Substitutions in a minibinder against ribonuclease HII

The target is ribonuclease HII from the Bacteroidota/Chlorobiota group.

Target sequence: MYLCGVDEAGRGALAGPVVAAAVVMKDNSFVSGATDSKLLRENYRDELYVEILNSAKEVTTGIVWNDCIDIKNILKATMTAMKFSLEKLSILPDKVFVDGNYFRFEDNSQSKYNYVTVIKGDQLVHCISCASIIAKVTRDKIMYGLHKEFPEYGFDKHKGYATKFHRDSIKRYGLCKYHRKSFCKKIQQNCFEFGS

Starting binder sequence: MEDLILAVKDLLSGSVDEKKAKEYDKVFSEYLKQPEMFEVLAKEFDLALKQHPDNKNVRKLVKKGQKHLAEAQAKAAAQ

Modelled complex:
């Protein structure tokens, strides 16, 4: 019996992609320590990432970039990322556990999965906890890459989220091509209004 | 739901002494009044037992949780 956990990372960030992960595990598979991924140190998350890749039946990701996020909206972009991750699977899982309370694709093709949504599922359902780690680590690696291209924004530390440093960098340098323009309008407007 | 998250975390890690087993049994019994928890907790009970087969407190807690689940499923099916 193969259980699949699905979760995303980066939904609230000002820059970079939203990343979803699908992790297919055998019914009795367990990665010790994965249950509370949000409190994990980055080095320990990286260790668990490797353990999940080694113990899972299959791991896939779906990546949706900032331009698509601006066109669709974050909810549709997140669902698209989840769809991409699930479509890459070589097998149909016996059960899919999805973090949150919403799981619907634009074409309604989610109906082919035997799924259940679980609020706070990344803390309650082990395969969702594993997917949370895969999504988070995958997205963090992408953000390190964006930092190398645009070091002035601090993507290596805040991963695109709206820290004071990131907001200040936007006010000083403007947006780069990886910023979600629809998320950043209030930051730039507030800076302009303050300066006037 | 913080109480449920803690109970599941300790169950899966095997961090269950006799006192915690009594506390968490009450937590699982309460949340199993909600049909949406049936499948979630069923899977976590099975996983915990397989990960900690020699832990008597885990076995006892899972056995009781599975009884609560079966009773709740029977009650829901009668409606």
């Amino acid at each position: 019996m193969y259980l699949c956990g699905v979760d995303e990372a980066g939904r609230g960030a000002l820059a970079g992609p939203v990343v979803a992960a699908a992790v297919v595990m055998k019914d009795n598979s367990f990665v010790s320590g994965a249950t509370d991924s949000k409190l994990l140190r980055e080095n320990y998350r990286d260790e668990l990432y490797v353990e999940i890749l080694n113990s899972a039946k299959e791991v896939t990701t779906g990546i949706v970039w900032n331009d698509c996020i601006d066109i669709k909206n974050i909810l549709k972009a997140t669902m698209t990322a989840m769809k991409f991750s699930l479509e890459k699977l070589s097998i149909l899982p016996d059960k899919v556990f999805v973090d949150g309370n919403y799981f619907r694709f634009e074409d309604n093709s989610q109906s082919k999965y035997n799924y259940v949504t679980v609020i706070k599922g990344d803390q309650l359902v082990h395969c969702i906890s594993c997917a949370s780690i895969i999504a988070k680590v995958t997205r963090d690696k992408i953000m390190y890459g964006l930092h190398k291209e645009f070091p002035e924004y601090g993507f290596d530390k805040h991963k695109g989220y709206a820290t004071k440093f990131h907001r200040d960098s936007i006010k000083r340098y403007g947006l780069c091509k990886y910023h979600r323009k629809s998320f950043c309008k209030k930051i730039q407007q507030n800076c302009f209004e303050f300066g006037s | 739901m913080e109480d449920l998250i803690l109970a599941v975390k300790d169950l899966l890690s095997g961090s269950v002494d006799e006192k915690k087993a009594k506390e968490y049994d009450k937590v699982f019994s309460e949340y199993l009044k909600q049909p949406e928890m049936f499948e979630v907790l069923a899977k976590e009970f099975d996983l915990a037992l397989k990960q900690h087969p020699d832990n008597k407190n885990v076995r006892k807690l899972v056995k009781k949780g599975q009884k609560h689940l079966a009773e709740a499923q029977a009650k829901a099916a009668a409606q």

All structures and outcomes here are computed predictions, with no laboratory measurement behind them.

1. Problem: What follows from changing binder glutamate 2 to tyrosine and lysine 50 to serine? Solution: Predicted affinity is lower than for the starting design, which remains the incumbent. Glu2 forms a salt bridge with target Lys120, and Lys50 rests against target Asn28. The variant cannot be placed reliably, and either substitution could be responsible.

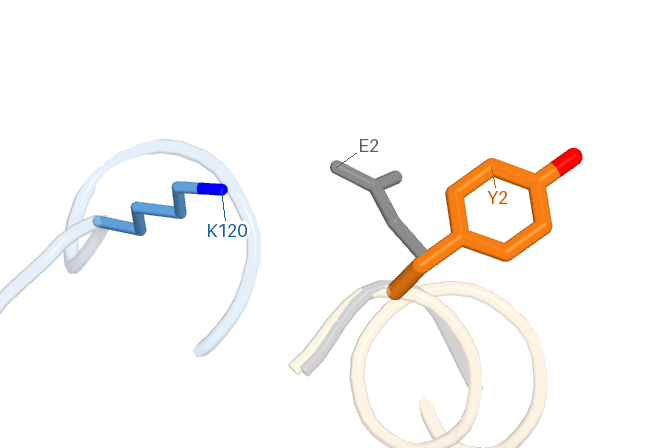
Glutamate 2 to tyrosine, overlaid on the earlier pose near target Lys120, with the old side chain gray, the new one orange and the target blue. These views use one predicted model apiece and draw its polar contacts as dashes; only those that persist from model to model count as bonds in the text.

2. Problem: What does changing binder lysine 43 to valine do? Solution: The variant is expected to be a much stronger binder and becomes the incumbent. Lys43 touches target Leu3, whereas Val43 meets both Leu3 and Phe97, a hydrophobic patch that probably suits a compact, uncharged side chain. Binder Glu44 also gains contact with target Leu124 and Val125 and a hydrogen bond to the His126 backbone, while binder Glu39 packs less against target Lys95.

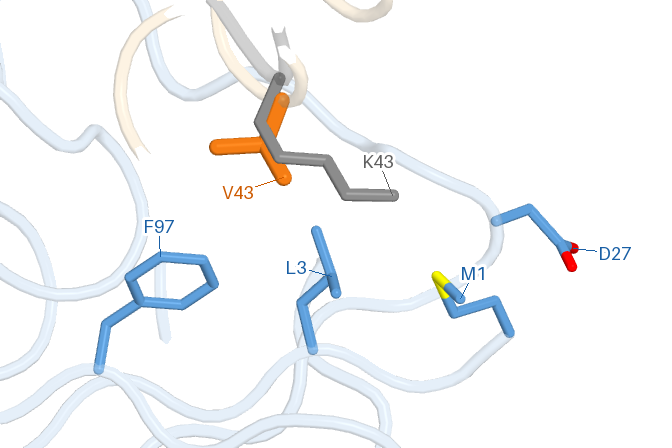
Lysine 43 to valine, with target Met1, Leu3, Asp27 and Phe97.

3. Problem: How does the binder fare on changing isoleucine 5 to asparagine and valine 43 to methionine? Solution: Predicted affinity is far lower, and no dependable pose emerges. Ile5 lies against target Gln123 and Leu124, and Val43 against target Leu3 and Phe97. Polar asparagine may weaken the first patch, or longer methionine may fit the second poorly.

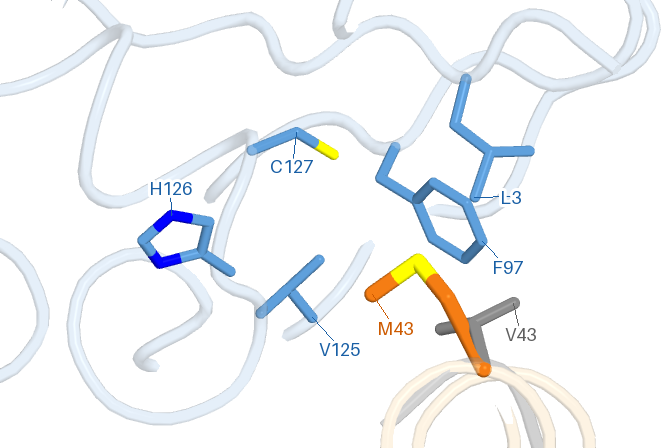
Valine 43 to methionine, with target Leu3, Phe97 and Val125 through Cys127.

4. Problem: What happens on changing binder leucine 47 to threonine? Solution: A much weaker binder is expected. Leu47 sits against target Phe30 and His126, but Thr47 only grazes target Asn28 and Phe30. Threonine seems too short and polar to fill the space.

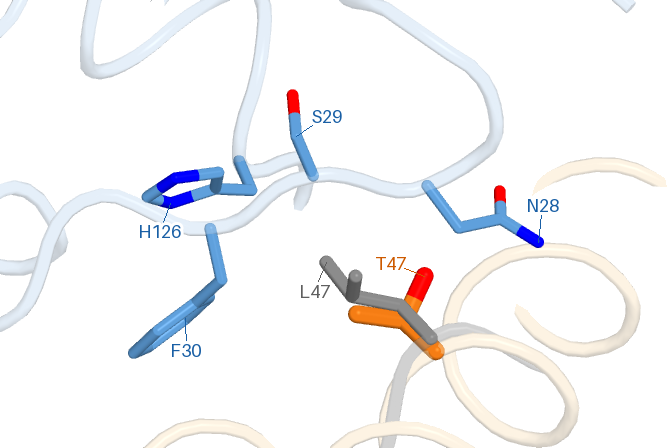
Leucine 47 to threonine, with target Asn28, Ser29, Phe30 and His126.

5. Problem: What comes of changing binder valine 40 to tyrosine and glutamine 51 to phenylalanine? Solution: Predicted affinity falls sharply. Val40 contacts target Val118 and Val125, while Gln51 touches target Phe30 and hydrogen-bonds to the Asn28 backbone. The rings may be too bulky, and phenylalanine cannot make that bond, but the variant's uncertain placement leaves the cause open.

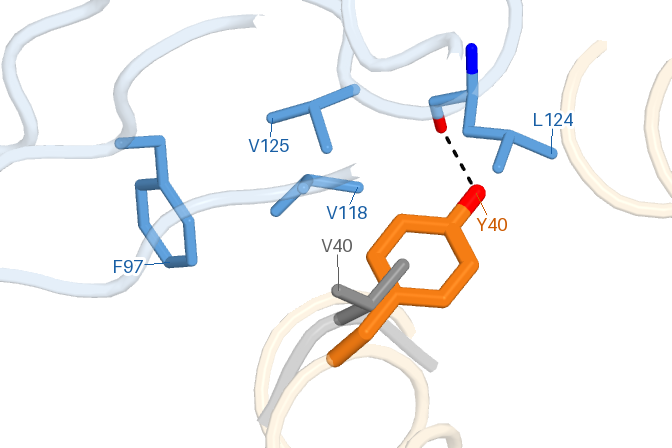
Valine 40 to tyrosine, with target Phe97, Val118, Leu124 and Val125.

6. Problem: What about changing binder glutamate 39 to tryptophan and valine 40 to tryptophan? Solution: This variant is expected to bind far more weakly and has no reliable pose. It gives up the salt bridge from Glu39 to target Lys95 and puts a large ring where Val40 meets target Val118 and Val125.

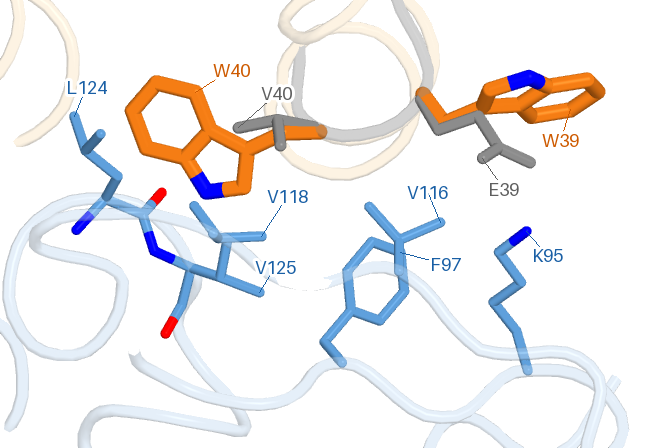
Glutamate 39 to tryptophan and valine 40 to tryptophan, overlaid on the earlier pose near target Lys95, Phe97, Val118 and Val125.

7. Problem: What does changing binder glutamate 39 to tryptophan do alone? Solution: Predicted affinity is much lower, with the pose unresolved even though Val40 is retained. Losing the charge pairing with target Lys95 is a likely cause, although added bulk may contribute.

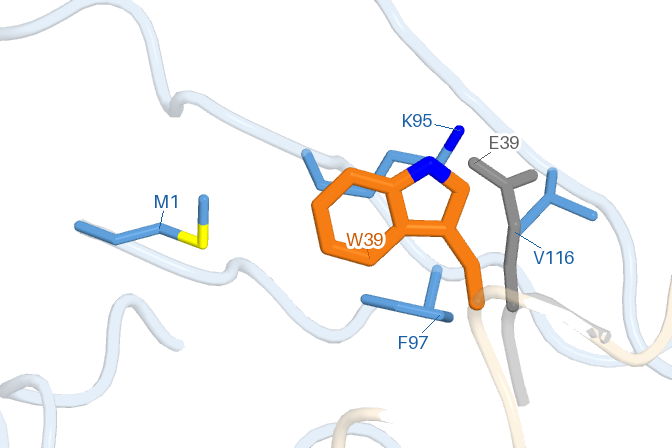
Glutamate 39 to tryptophan, with target Met1, Lys95, Phe97 and Val116.

8. Problem: What is the effect of changing binder valine 8 to glutamate? Solution: The variant is expected to be a far weaker binder and cannot be positioned with confidence. Val8, on the first helix, leans on target Leu124. Burying a charge against that leucine would probably be costly.

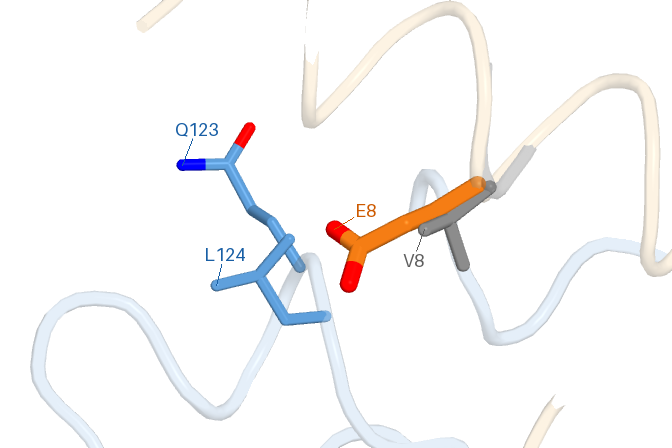
Valine 8 to glutamate, overlaid on the earlier pose near target Gln123 and Leu124.

9. Problem: How does the binder respond to changing glutamate 39 to lysine and lysine 50 to asparagine? Solution: Predicted affinity drops steeply. The salt bridge to target Lys95 disappears, and Lys39 merely brushes target Phe97, Asn114 and Val116. Asn50 keeps the contact with target Asn28, so charge reversal is the likelier cause, though it is not isolated.

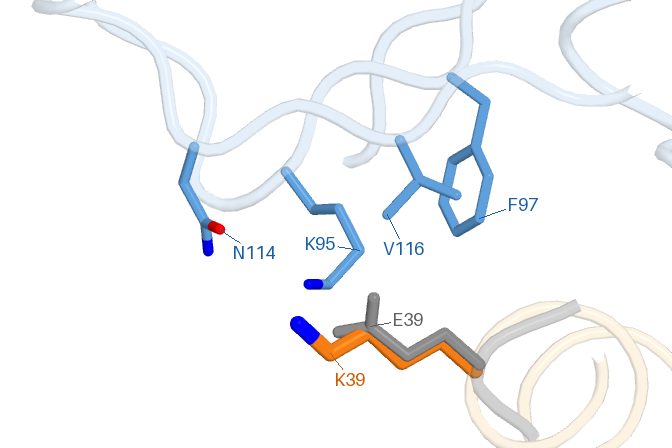
Glutamate 39 to lysine, with target Lys95, Phe97, Asn114 and Val116.

10. Problem: What results from changing binder glutamate 2 to arginine and lysine 9 to serine? Solution: Much weaker binding is predicted, in a different pose. Glu2 and Lys9 form salt bridges with target Lys120 and Asp36, respectively. Arg2 instead pairs with target Asp67 and touches Trp65 and Tyr178, while Ser9 hydrogen-bonds to target Thr61 and Lys88. The original charge pairs may help orient the first helix.

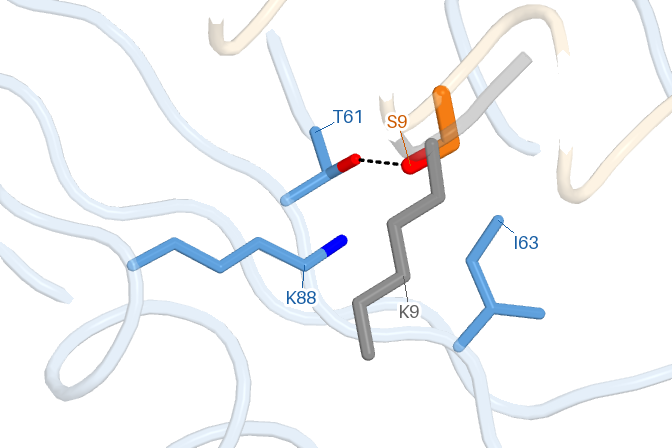
Lysine 9 to serine, with the old binder overlaid on the new pose near target Thr61, Ile63 and Lys88.

11. Problem: What follows from changing binder glutamate 44 to arginine? Solution: Predicted affinity is far lower, with no trustworthy pose. Glu44 lies along target Leu124 and Val125 and hydrogen-bonds to the His126 backbone. Arginine is longer and donates hydrogen bonds rather than accepting them, so it probably cannot take over that role.

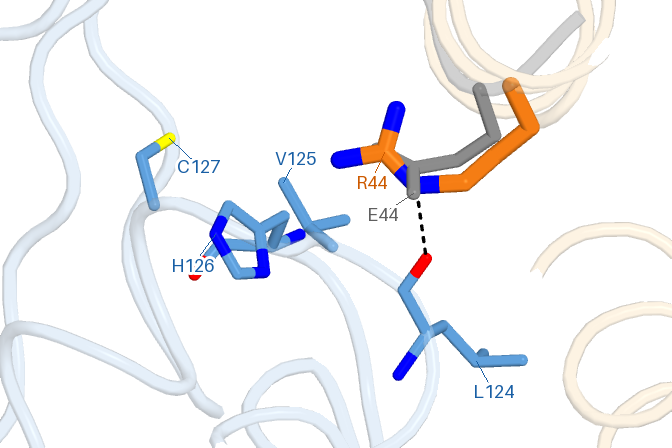
Glutamate 44 to arginine, with target Leu124 through Cys127.

12. Problem: How does changing binder valine 43 to tyrosine turn out? Solution: The variant is expected to be a weaker binder. Tyr43 keeps target Leu3 and trades Phe97 for Val125, His126 and Cys127, hydrogen-bonding to the Cys127 backbone. However, binder Val8 and Glu44 stop packing against target Leu124, as does binder Lys9 against target Asp36. The ring may make its contacts at the expense of the wider fit.

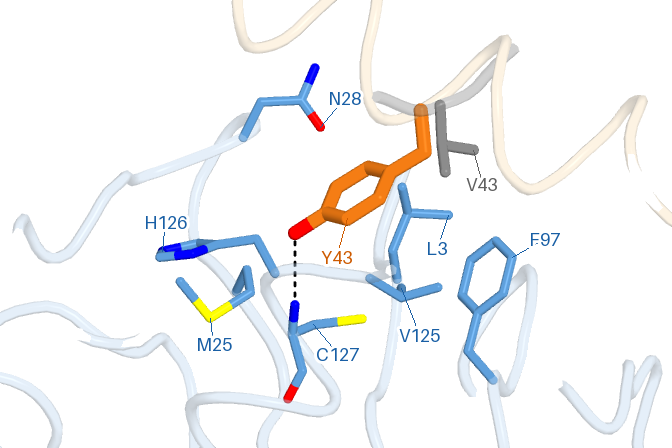
Valine 43 to tyrosine, with target residues including Leu3, Phe97 and Val125 through Cys127.

13. Problem: What happens on changing binder serine 13 to leucine and glutamine 51 to valine? Solution: Predicted affinity is higher, and both substitutions join Val43 in the incumbent. Ser13 has no lasting contact, whereas Leu13 reaches target Ser32. Val51 stays against target Phe30 but loses glutamine's hydrogen bond to target Asn28. Binder Lys9 and Glu39 gain packing against target Thr35 and Lys95, respectively, while binder Leu47 leaves target Phe30. Added nonpolar surface may help, but neither substitution can be credited alone.

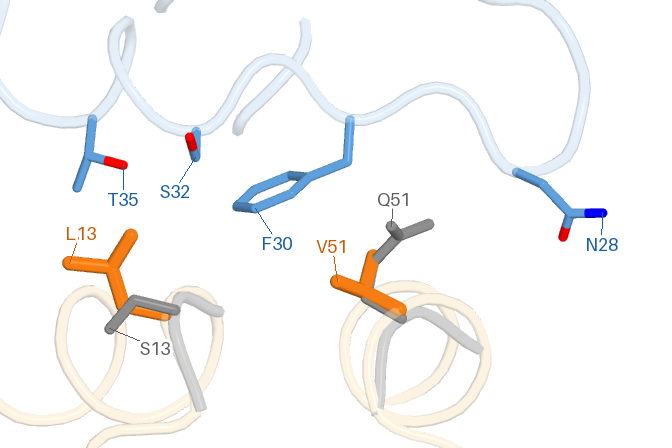
Serine 13 to leucine and glutamine 51 to valine, with target Asn28, Phe30, Ser32 and Thr35.

14. Problem: What does changing binder glutamate 44 to phenylalanine do? Solution: The variant is expected to bind much more weakly than the new incumbent, and its placement is uncertain. Phenylalanine could in principle cover target Leu124 and Val125, but it cannot replace the hydrogen bond to the His126 backbone.

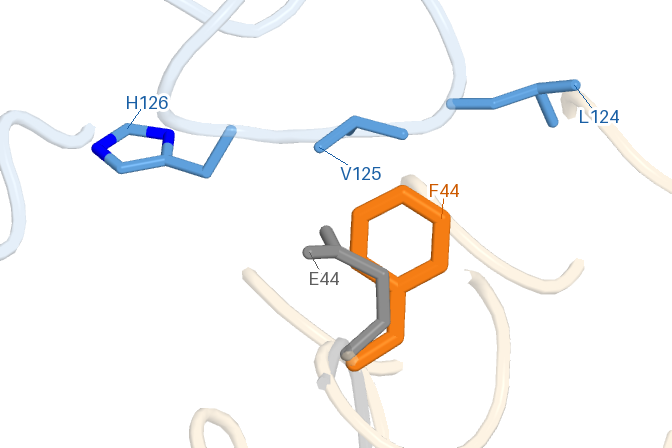
Glutamate 44 to phenylalanine, overlaid on the earlier pose near target Leu124, Val125 and His126.

15. Problem: What comes of changing binder glutamate 44 to tryptophan? Solution: Predicted affinity is again far lower, without a settled pose. Every replacement tried here is larger than glutamate and lacks its carboxylate, so crowding and loss of the bond to target His126 are both plausible causes.

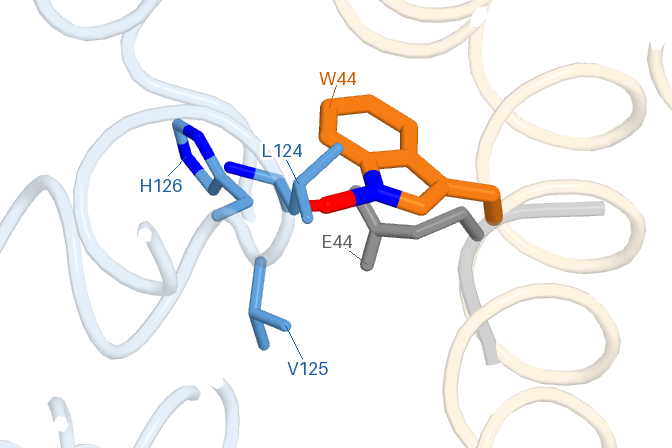
Glutamate 44 to tryptophan, with target Leu124, Val125 and His126.

16. Problem: What is the effect of changing binder lysine 9 to tyrosine? Solution: A weaker binder is expected. Lys9 touches target Thr35, while Tyr9 touches both Thr35 and Asp36, so packing does not explain the decline. A positive charge may be preferable near that aspartate.

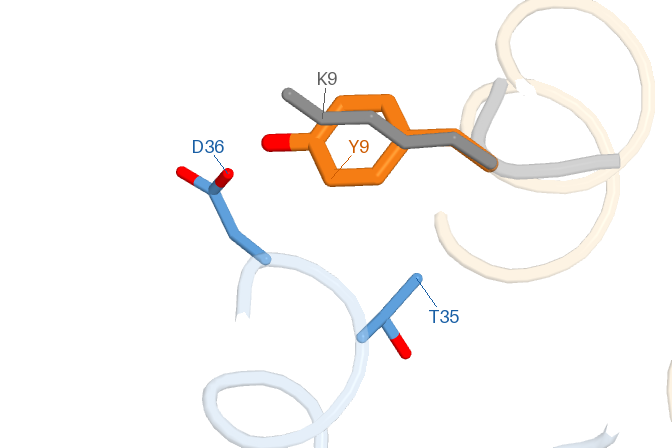
Lysine 9 to tyrosine, with target Thr35 and Asp36.

The best design overall is variant 13, which carries serine 13 to leucine, lysine 43 to valine and glutamine 51 to valine. Its interface is confidently modelled, and its predicted affinity is far higher than the starting design's.

Final binder sequence: MEDLILAVKDLLLGSVDEKKAKEYDKVFSEYLKQPEMFEVLAVEFDLALKVHPDNKNVRKLVKKGQKHLAEAQAKAAAQ

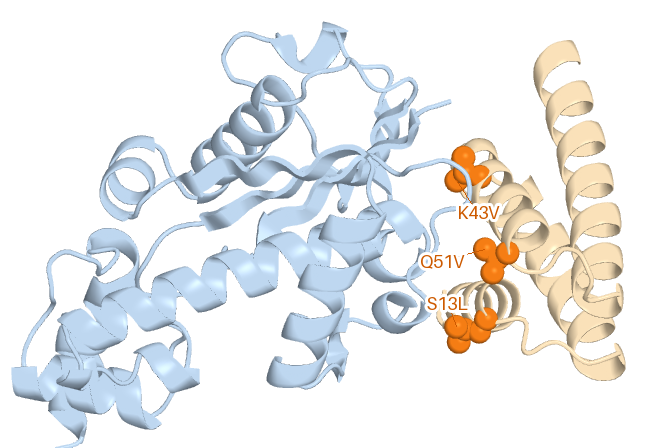
The final complex, with the target pale blue, the binder pale orange and side chains that differ from the start as orange spheres.

The predictions favor aliphatic side chains of modest size at the core of this interface. On the binder's third helix, Val40 meets target Val118 and Val125, Val43 meets target Leu3 and Phe97, Leu47 meets target His126, and Val51 meets target Phe30. On its first helix, Leu4, Ile5 and Val8 gather around target Leu124, while Leu12 and Leu13 reach target Phe30 and Ser32.

Around this core, the predictions favor binder Glu44 for the target's His126 backbone, Glu39 for target Lys95, Lys9 near target Thr35 and Asp36, and, less certainly, Glu2 for target Lys120. They disfavor aromatic rings at binder positions 9, 39, 43 and 44, and possibly 40, which changes only in paired substitutions. They also argue against glutamate at 8, lysine at 43, threonine at 47 and reversing the charge of the interface glutamates.